The target is a putative quinol monooxygenase from Aliamphritea.

Target sequence: MAITRINQFQASSGNEENMQLFLLSLVPYISGSPGCISCEVLRNDDNPSQCIVLERWESKDAHRASVANFPQKDMHAAMVLFTTSPQGWYYSPVAEQAAI

Starting nanobody, numbered sequentially along the chain: QVQLVESGGGLVQTGGSLRLSCAASGRIFSDSTFGWFRQAPGKEREFVSSIYWRSGDSFYANSVKGRFTISRDNAKNTVYLQMNSLKAEDTAVYYCAAPDKEIPLWWDQHLYDYWGQGTQVTVSS

All structures and outcomes described here come from computational prediction, and none has been confirmed by experiment.

The first variant carries P104S in the binder's CDR3, where Pro104 rests against target Ala68, Phe70 and Gln72. Predicted binding is weaker than for the starting design, which remains the running best. Ser104 hydrogen-bonds to the target backbone at Val67 and Phe70 but no longer touches Ala68. The new bonds apparently do not make up for the rigidity and nonpolar surface of the proline ring.

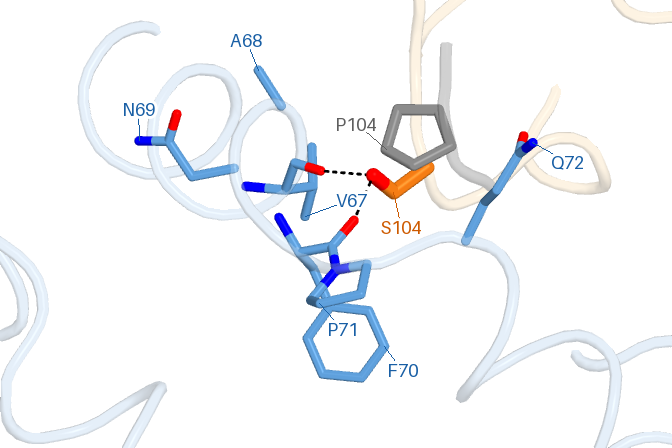
P104S is shown with the old side chain in gray, the new one in orange and target residues Val67 to Gln72 in blue. These views use one predicted model apiece and draw its polar contacts as dashes; the text counts only contacts that most of the models share.

L105Y changes the next CDR3 residue, a leucine that contacts target Val67 and Met75. The calculation strongly disfavors it. The variant cannot be placed reliably on the target, so its contacts are unknown. A larger, stiffer ring may be hard to fit here with the rest of the loop unchanged.

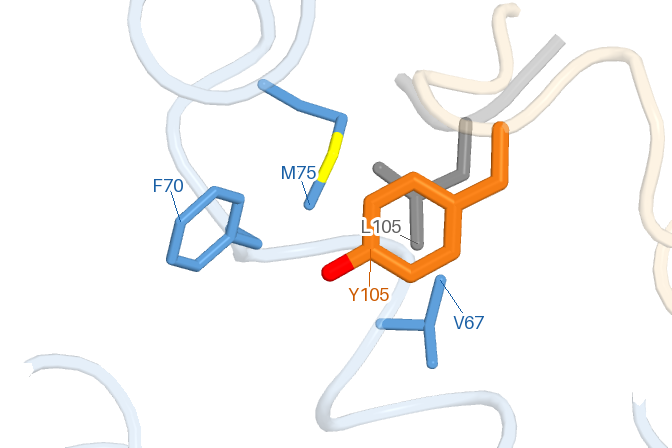
L105Y is shown beside target Val67, Phe70 and Met75.

Y52I in CDR2 is paired with I103V in CDR3. Binder Tyr52 touches target Gln72, while Ile103 has no consistent partner on the target. The pair is predicted to diminish binding. Neither new residue holds a target contact, and binder Trp106 loses target Met79 as binder Leu111 gains target Arg64. Losing the tyrosine's contact may contribute, but this variant cannot separate the two changes.

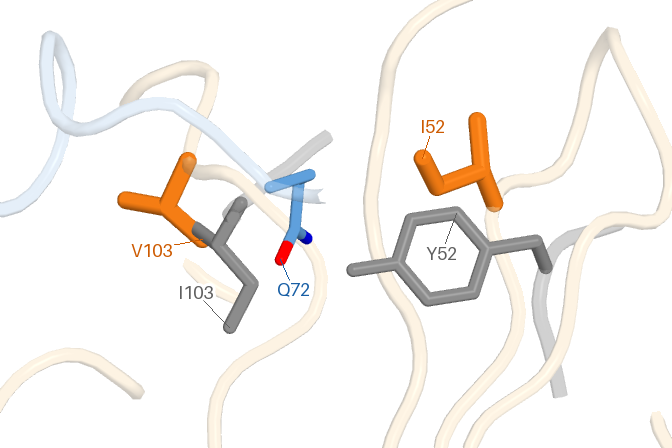
Y52I and I103V are shown with target Gln72.

Y52S alone replaces the ring that meets target Gln72 with a small polar group. Predicted binding is weaker. Ser52 makes no lasting contact with the target, although binder Trp106 picks up target Met75. Both isoleucine and serine lose the Gln72 contact, which suggests that the reach of tyrosine is useful here.

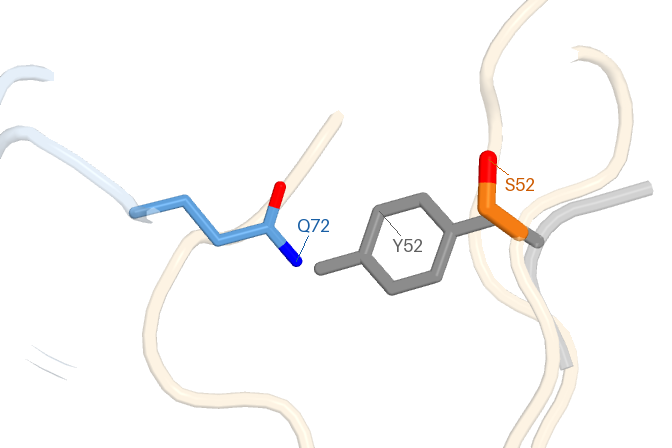
Y52S is shown near target Gln72.

P104L and L111I alter CDR3 together, at the proline lying against target Ala68, Phe70 and Gln72 and at a leucine touching target Val67. Predicted binding is much weaker, and no dependable model of the complex emerges. Leucine at 104 could crowd the target or reshape the loop, though the change at 111 may share the responsibility.

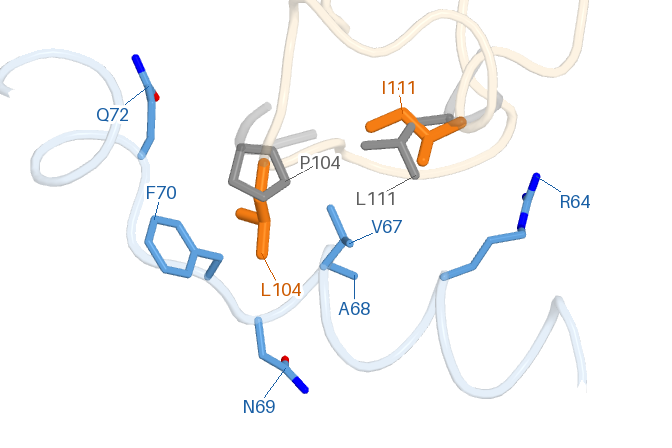
P104L and L111I are laid onto the earlier design's pose, near target Arg64, Val67, Ala68, Phe70 and Gln72.

L105V shortens the binder side chain that meets target Val67 and Met75. It is disfavored by the calculation. Val105 only grazes target Val67 and Gln72 and no longer reaches Met75. Nearby contacts shift, with binder Tyr52 and Trp106 both losing target Gln72. Valine is nonpolar like leucine, so length and shape seem to matter as well as hydrophobicity.

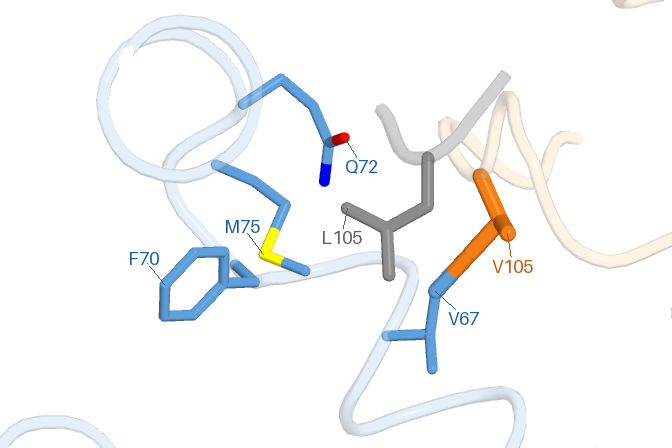
L105V is shown among target Val67, Phe70, Gln72 and Met75.

D108Y replaces the CDR3 aspartate that forms a salt bridge with target Arg5. The change is predicted to diminish binding sharply, and the binder's position becomes uncertain. Tyrosine cannot complement the arginine's positive charge and needs much more room, and either difference could account for the result.

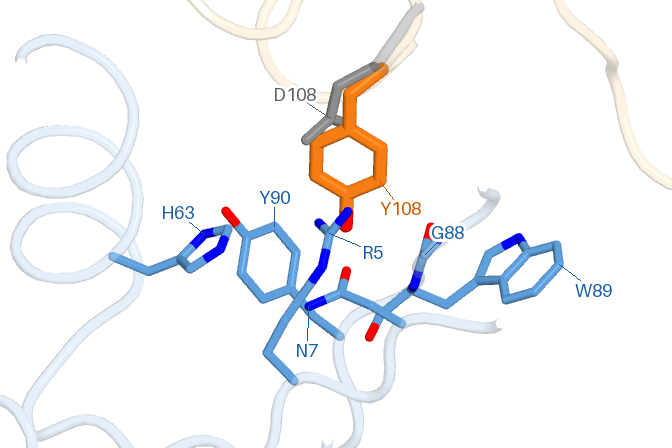
D108Y is laid onto the earlier design's pose, with target Arg5, Asn7, His63, Trp89 and Tyr90.

S55T, at a CDR2 serine with no regular target contact, is combined with P104S, at the proline beside target Ala68, Phe70 and Gln72. The calculation disfavors the combination. Ser104 again bonds to the target backbone at Val67 and Phe70 and gives up Ala68. The resemblance to P104S alone suggests that Thr55 does not compensate for the missing proline.

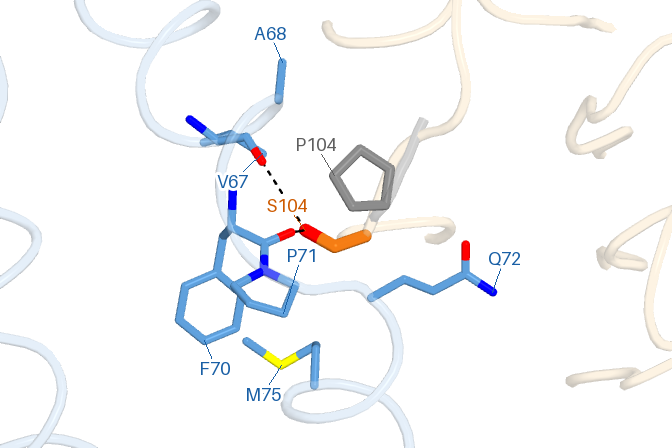
P104S is shown with target Val67, Ala68, Phe70, Pro71, Gln72 and Met75.

P104I puts a branched hydrophobic residue where the binder's proline meets target Ala68, Phe70 and Gln72. Predicted binding is far weaker, with no trustworthy placement from which to read contacts. Serine costs less than isoleucine or the leucine-containing pair, so this position probably needs compactness, and perhaps proline's backbone constraint, more than added nonpolar bulk.

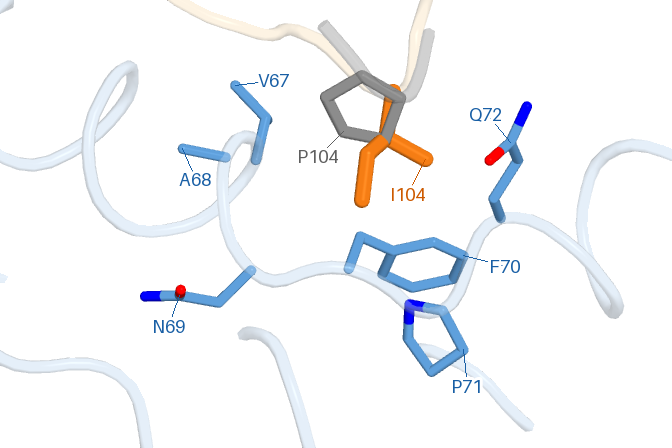
P104I is shown against target residues Val67 to Gln72.

R54K and S58T are conservative changes at CDR2 residues that do not consistently touch the target. Together they are predicted to boost binding, and this variant becomes the running best, with both changes carried forward. Neither Lys54 nor Thr58 gains a stable target contact. The contacts therefore do not explain the improvement, and neither change can be credited alone.

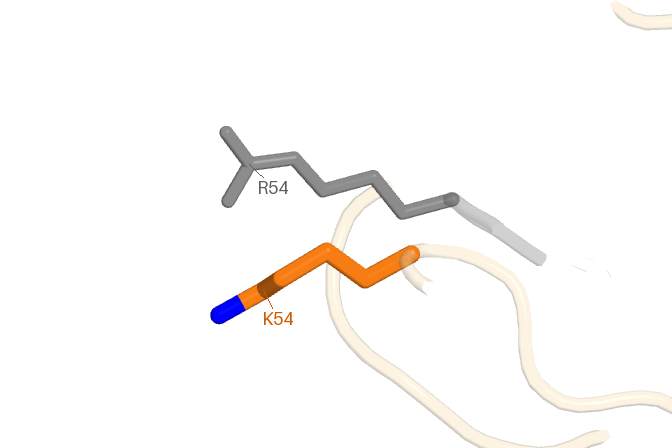
R54K is shown with no target residue close enough to be drawn.

On this new background, P104S and L105Y are made together. Binder Pro104 now touches target Val67 as well as Ala68, Phe70 and Gln72, and binder Leu105 still meets target Val67 and Met75. Predicted binding is weaker than for the running best. Ser104 bonds to the target backbone at Val67, Ala68 and Phe70, and Tyr105 lies against target Val67, Phe70 and Met75. Tyrosine can thus be accommodated, possibly because serine loosens the loop, but the pair does not match proline and leucine.

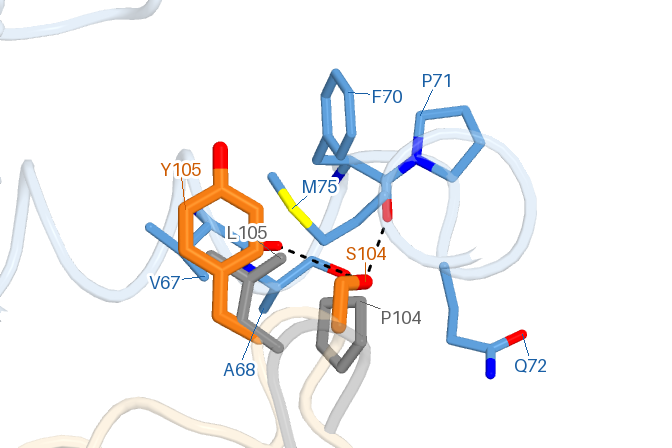
P104S and L105Y are shown with target Val67, Ala68, Phe70, Gln72 and Met75.

I103V by itself trims a CDR3 isoleucine that has no persistent contact with the target. The variant is disfavored by the calculation. Val103 likewise has none, but the neighboring Pro104 loses target Phe70. Isoleucine may act indirectly, by supporting the loop shape that presents the proline.

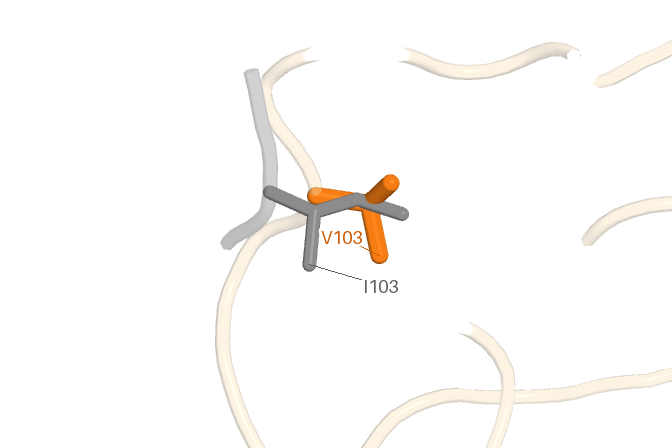
I103V is shown without target residues, as none lies near enough to be drawn.

S55T is next combined with L105Y. Binder Ser55 has no steady partner on the target, whereas Leu105 sits against target Val67 and Met75. Predicted binding is much weaker, and the arrangement of the complex is unresolved. The tyrosine is the likelier cause, given its earlier effect alone next to Pro104.

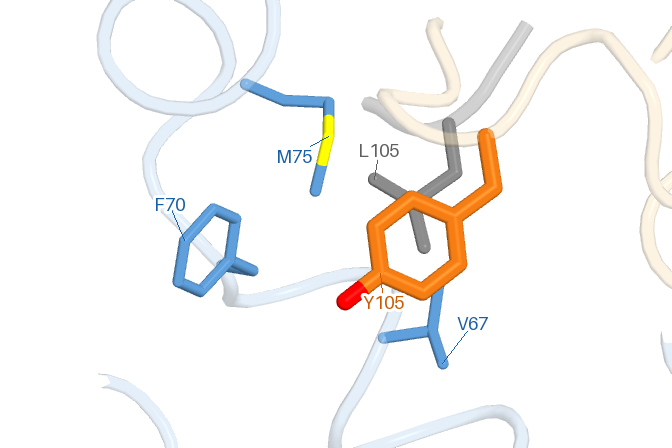
L105Y is shown near target Val67, Phe70 and Met75.

F29S removes a CDR1 aromatic ring that makes no sustained target contact, while P104S replaces the proline touching target Val67, Ala68, Phe70 and Gln72. The pair is predicted to diminish binding. Ser104 retains only target Phe70, through packing and a backbone hydrogen bond, and binder Glu44 loses its hydrogen bond to target Trp89. The reduced contact at 104 is a plausible cause, but the share due to F29S is unknown.

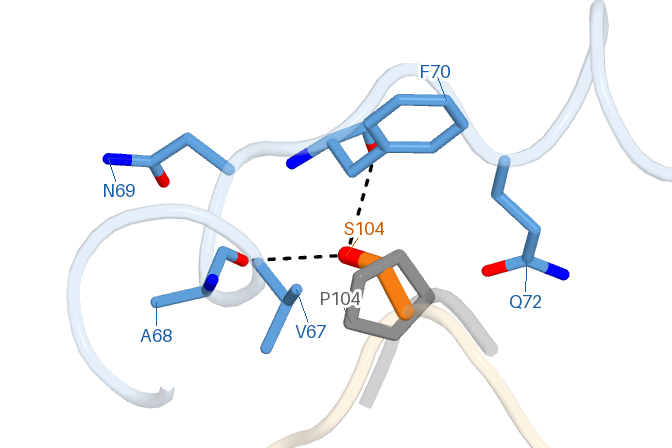
P104S is shown beside target Val67, Ala68, Asn69, Phe70 and Gln72.

L105Y is then made alone on the running best, replacing the leucine that contacts target Val67 and Met75. The calculation disfavors it heavily and gives no reliable binding geometry. The large penalty thus does not require S55T. Among the Tyr105 variants, it appears whenever Pro104 is retained, consistent with a rigid loop that cannot make room for the ring.

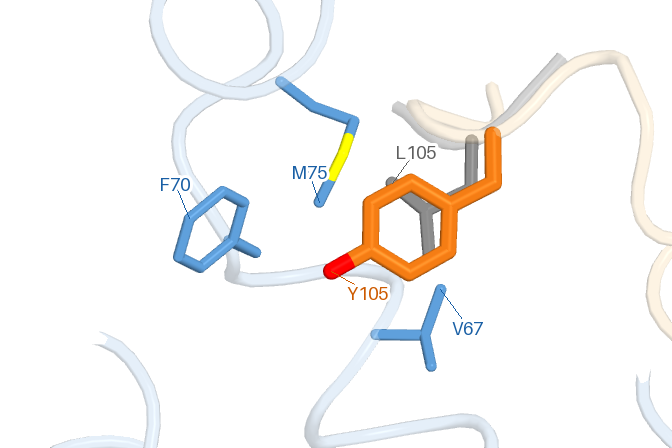
L105Y is shown alongside target Val67, Phe70 and Met75.

P104S is also made alone on this background, removing the ring that meets target Val67, Ala68, Phe70 and Gln72. Predicted binding is weaker. Ser104 bonds to the backbone of target Val67 and stays against Phe70 and Gln72, but Ala68 is lost, and binder Trp107 parts from target Ser85. Exchanging proline's fit for a polar bond again appears to be a poor trade.

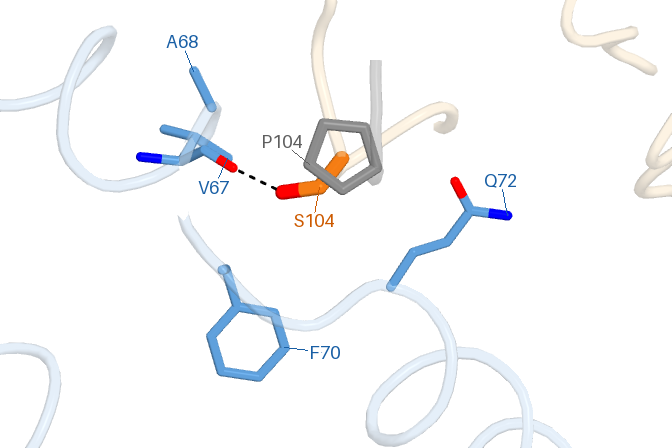
P104S is shown among target Val67, Ala68, Phe70 and Gln72.

L105N substitutes a polar residue of similar size for the binder leucine at target Val67 and Met75. It is predicted to diminish binding. Asn105 keeps Val67 but loses Met75. Hydrogen bonds appear from binder Tyr52 to target His76 and from binder Glu102 to target Gln72, while packing by binder Phe59, Pro104 and Trp106 is reduced. An amide probably suits this nonpolar patch less well than leucine does.

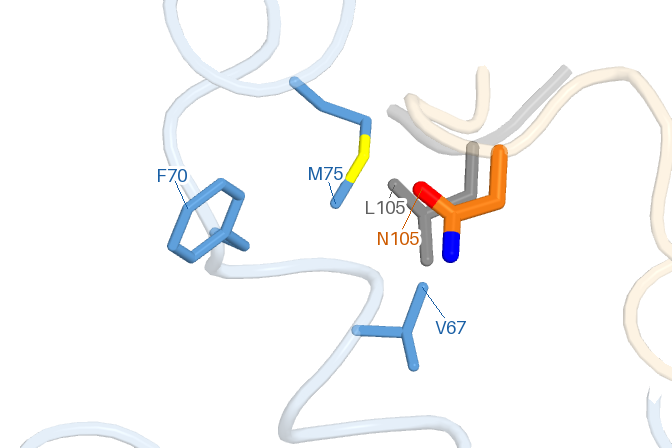
L105N is shown with target Val67, Phe70 and Met75.

I103V and P104S together change a binder isoleucine with no stable target contact and the proline that rests on target Val67, Ala68, Phe70 and Gln72. The calculation disfavors the variant. Val103 just brushes target Gln72, and Ser104 bonds to the target backbone at Val67 and Phe70 while packing only against Gln72. Each change is also unfavorable alone, and the shorter neighbor does not seem to help serine stand in for proline.

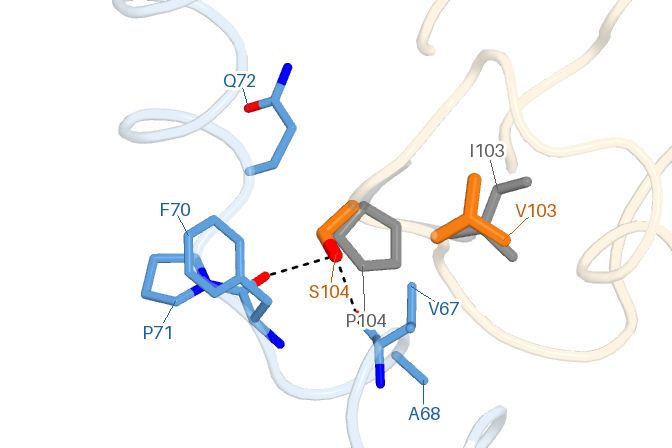
P104S and I103V are shown with target Val67, Ala68, Phe70, Pro71 and Gln72.

F59L replaces the CDR2 phenylalanine lying against target His76 with a smaller aliphatic residue. Predicted binding is stronger, and the variant becomes the running best. Leu59 keeps the His76 contact. In the binder's framework, Arg45 and Phe47 gain backbone hydrogen bonds to target Gln87 and Ser85, respectively, and Asn62 moves its bond from the backbone of target Thr83 to that of Phe82. Binder Glu44 loses its hydrogen bond to target Trp89, and binder Tyr52 leaves target Gln72. The smaller side chain may let the framework settle more favorably against the target.

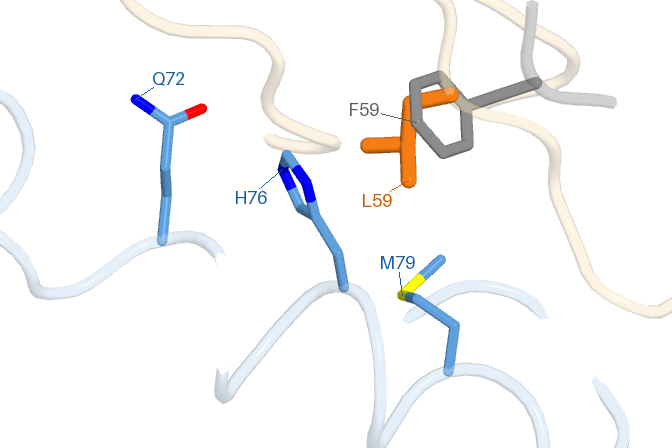
F59L is shown beside target Gln72, His76 and Met79.

The best design overall carries R54K, S58T and F59L and is favored over the start by the calculation. Its interface is predicted with moderate confidence.

Final sequence: QVQLVESGGGLVQTGGSLRLSCAASGRIFSDSTFGWFRQAPGKEREFVSSIYWKSGDTLYANSVKGRFTISRDNAKNTVYLQMNSLKAEDTAVYYCAAPDKEIPLWWDQHLYDYWGQGTQVTVSS

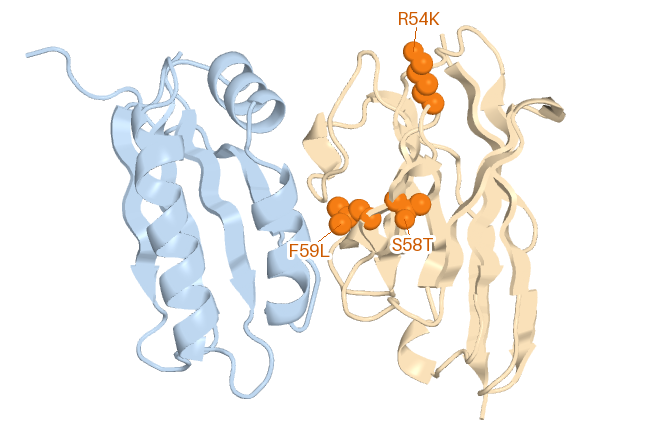
The final complex is shown with the target in pale blue, the binder in pale orange and the side chains that differ from the start as orange spheres.

For this target, the predictions favor an interface carried mainly by CDR3, with a compact proline at binder position 104, leucine at 105 and aspartate at 108. In the final model, Pro104 rests on target Val67 and Ala68, and Asp108 pairs with target Arg5. Leu105 lies against target His76 in this model, with backbone hydrogen bonds to Gln72 and His76, so its exact partners are less certain than the preference for leucine. Binder Trp106 covers target Val67, Phe70, Gln72 and Met75, binder Trp107 meets target Asn7, Met75, Pro86 and Gln87, and binder His110 lies against target Trp89 and Tyr90. These aromatic binder residues supply much of the modelled contact, although no variant tests them.

Outside CDR3, the predictions favor leucine over phenylalanine at binder position 59, facing target His76, with the framework hydrogen-bonding along the target stretch from Val80 to Gln87. They also favor binder Lys54 and Thr58 as a pair, and the retention of Tyr52 and Ile103, although none of these holds a target contact in the final model. The changes most to avoid are bulky residues at 104, tyrosine at 105 beside the proline, and tyrosine in place of the charge at 108. Serine at 104 and valine or asparagine at 105 cost less but still weaken predicted binding, even where new hydrogen bonds form.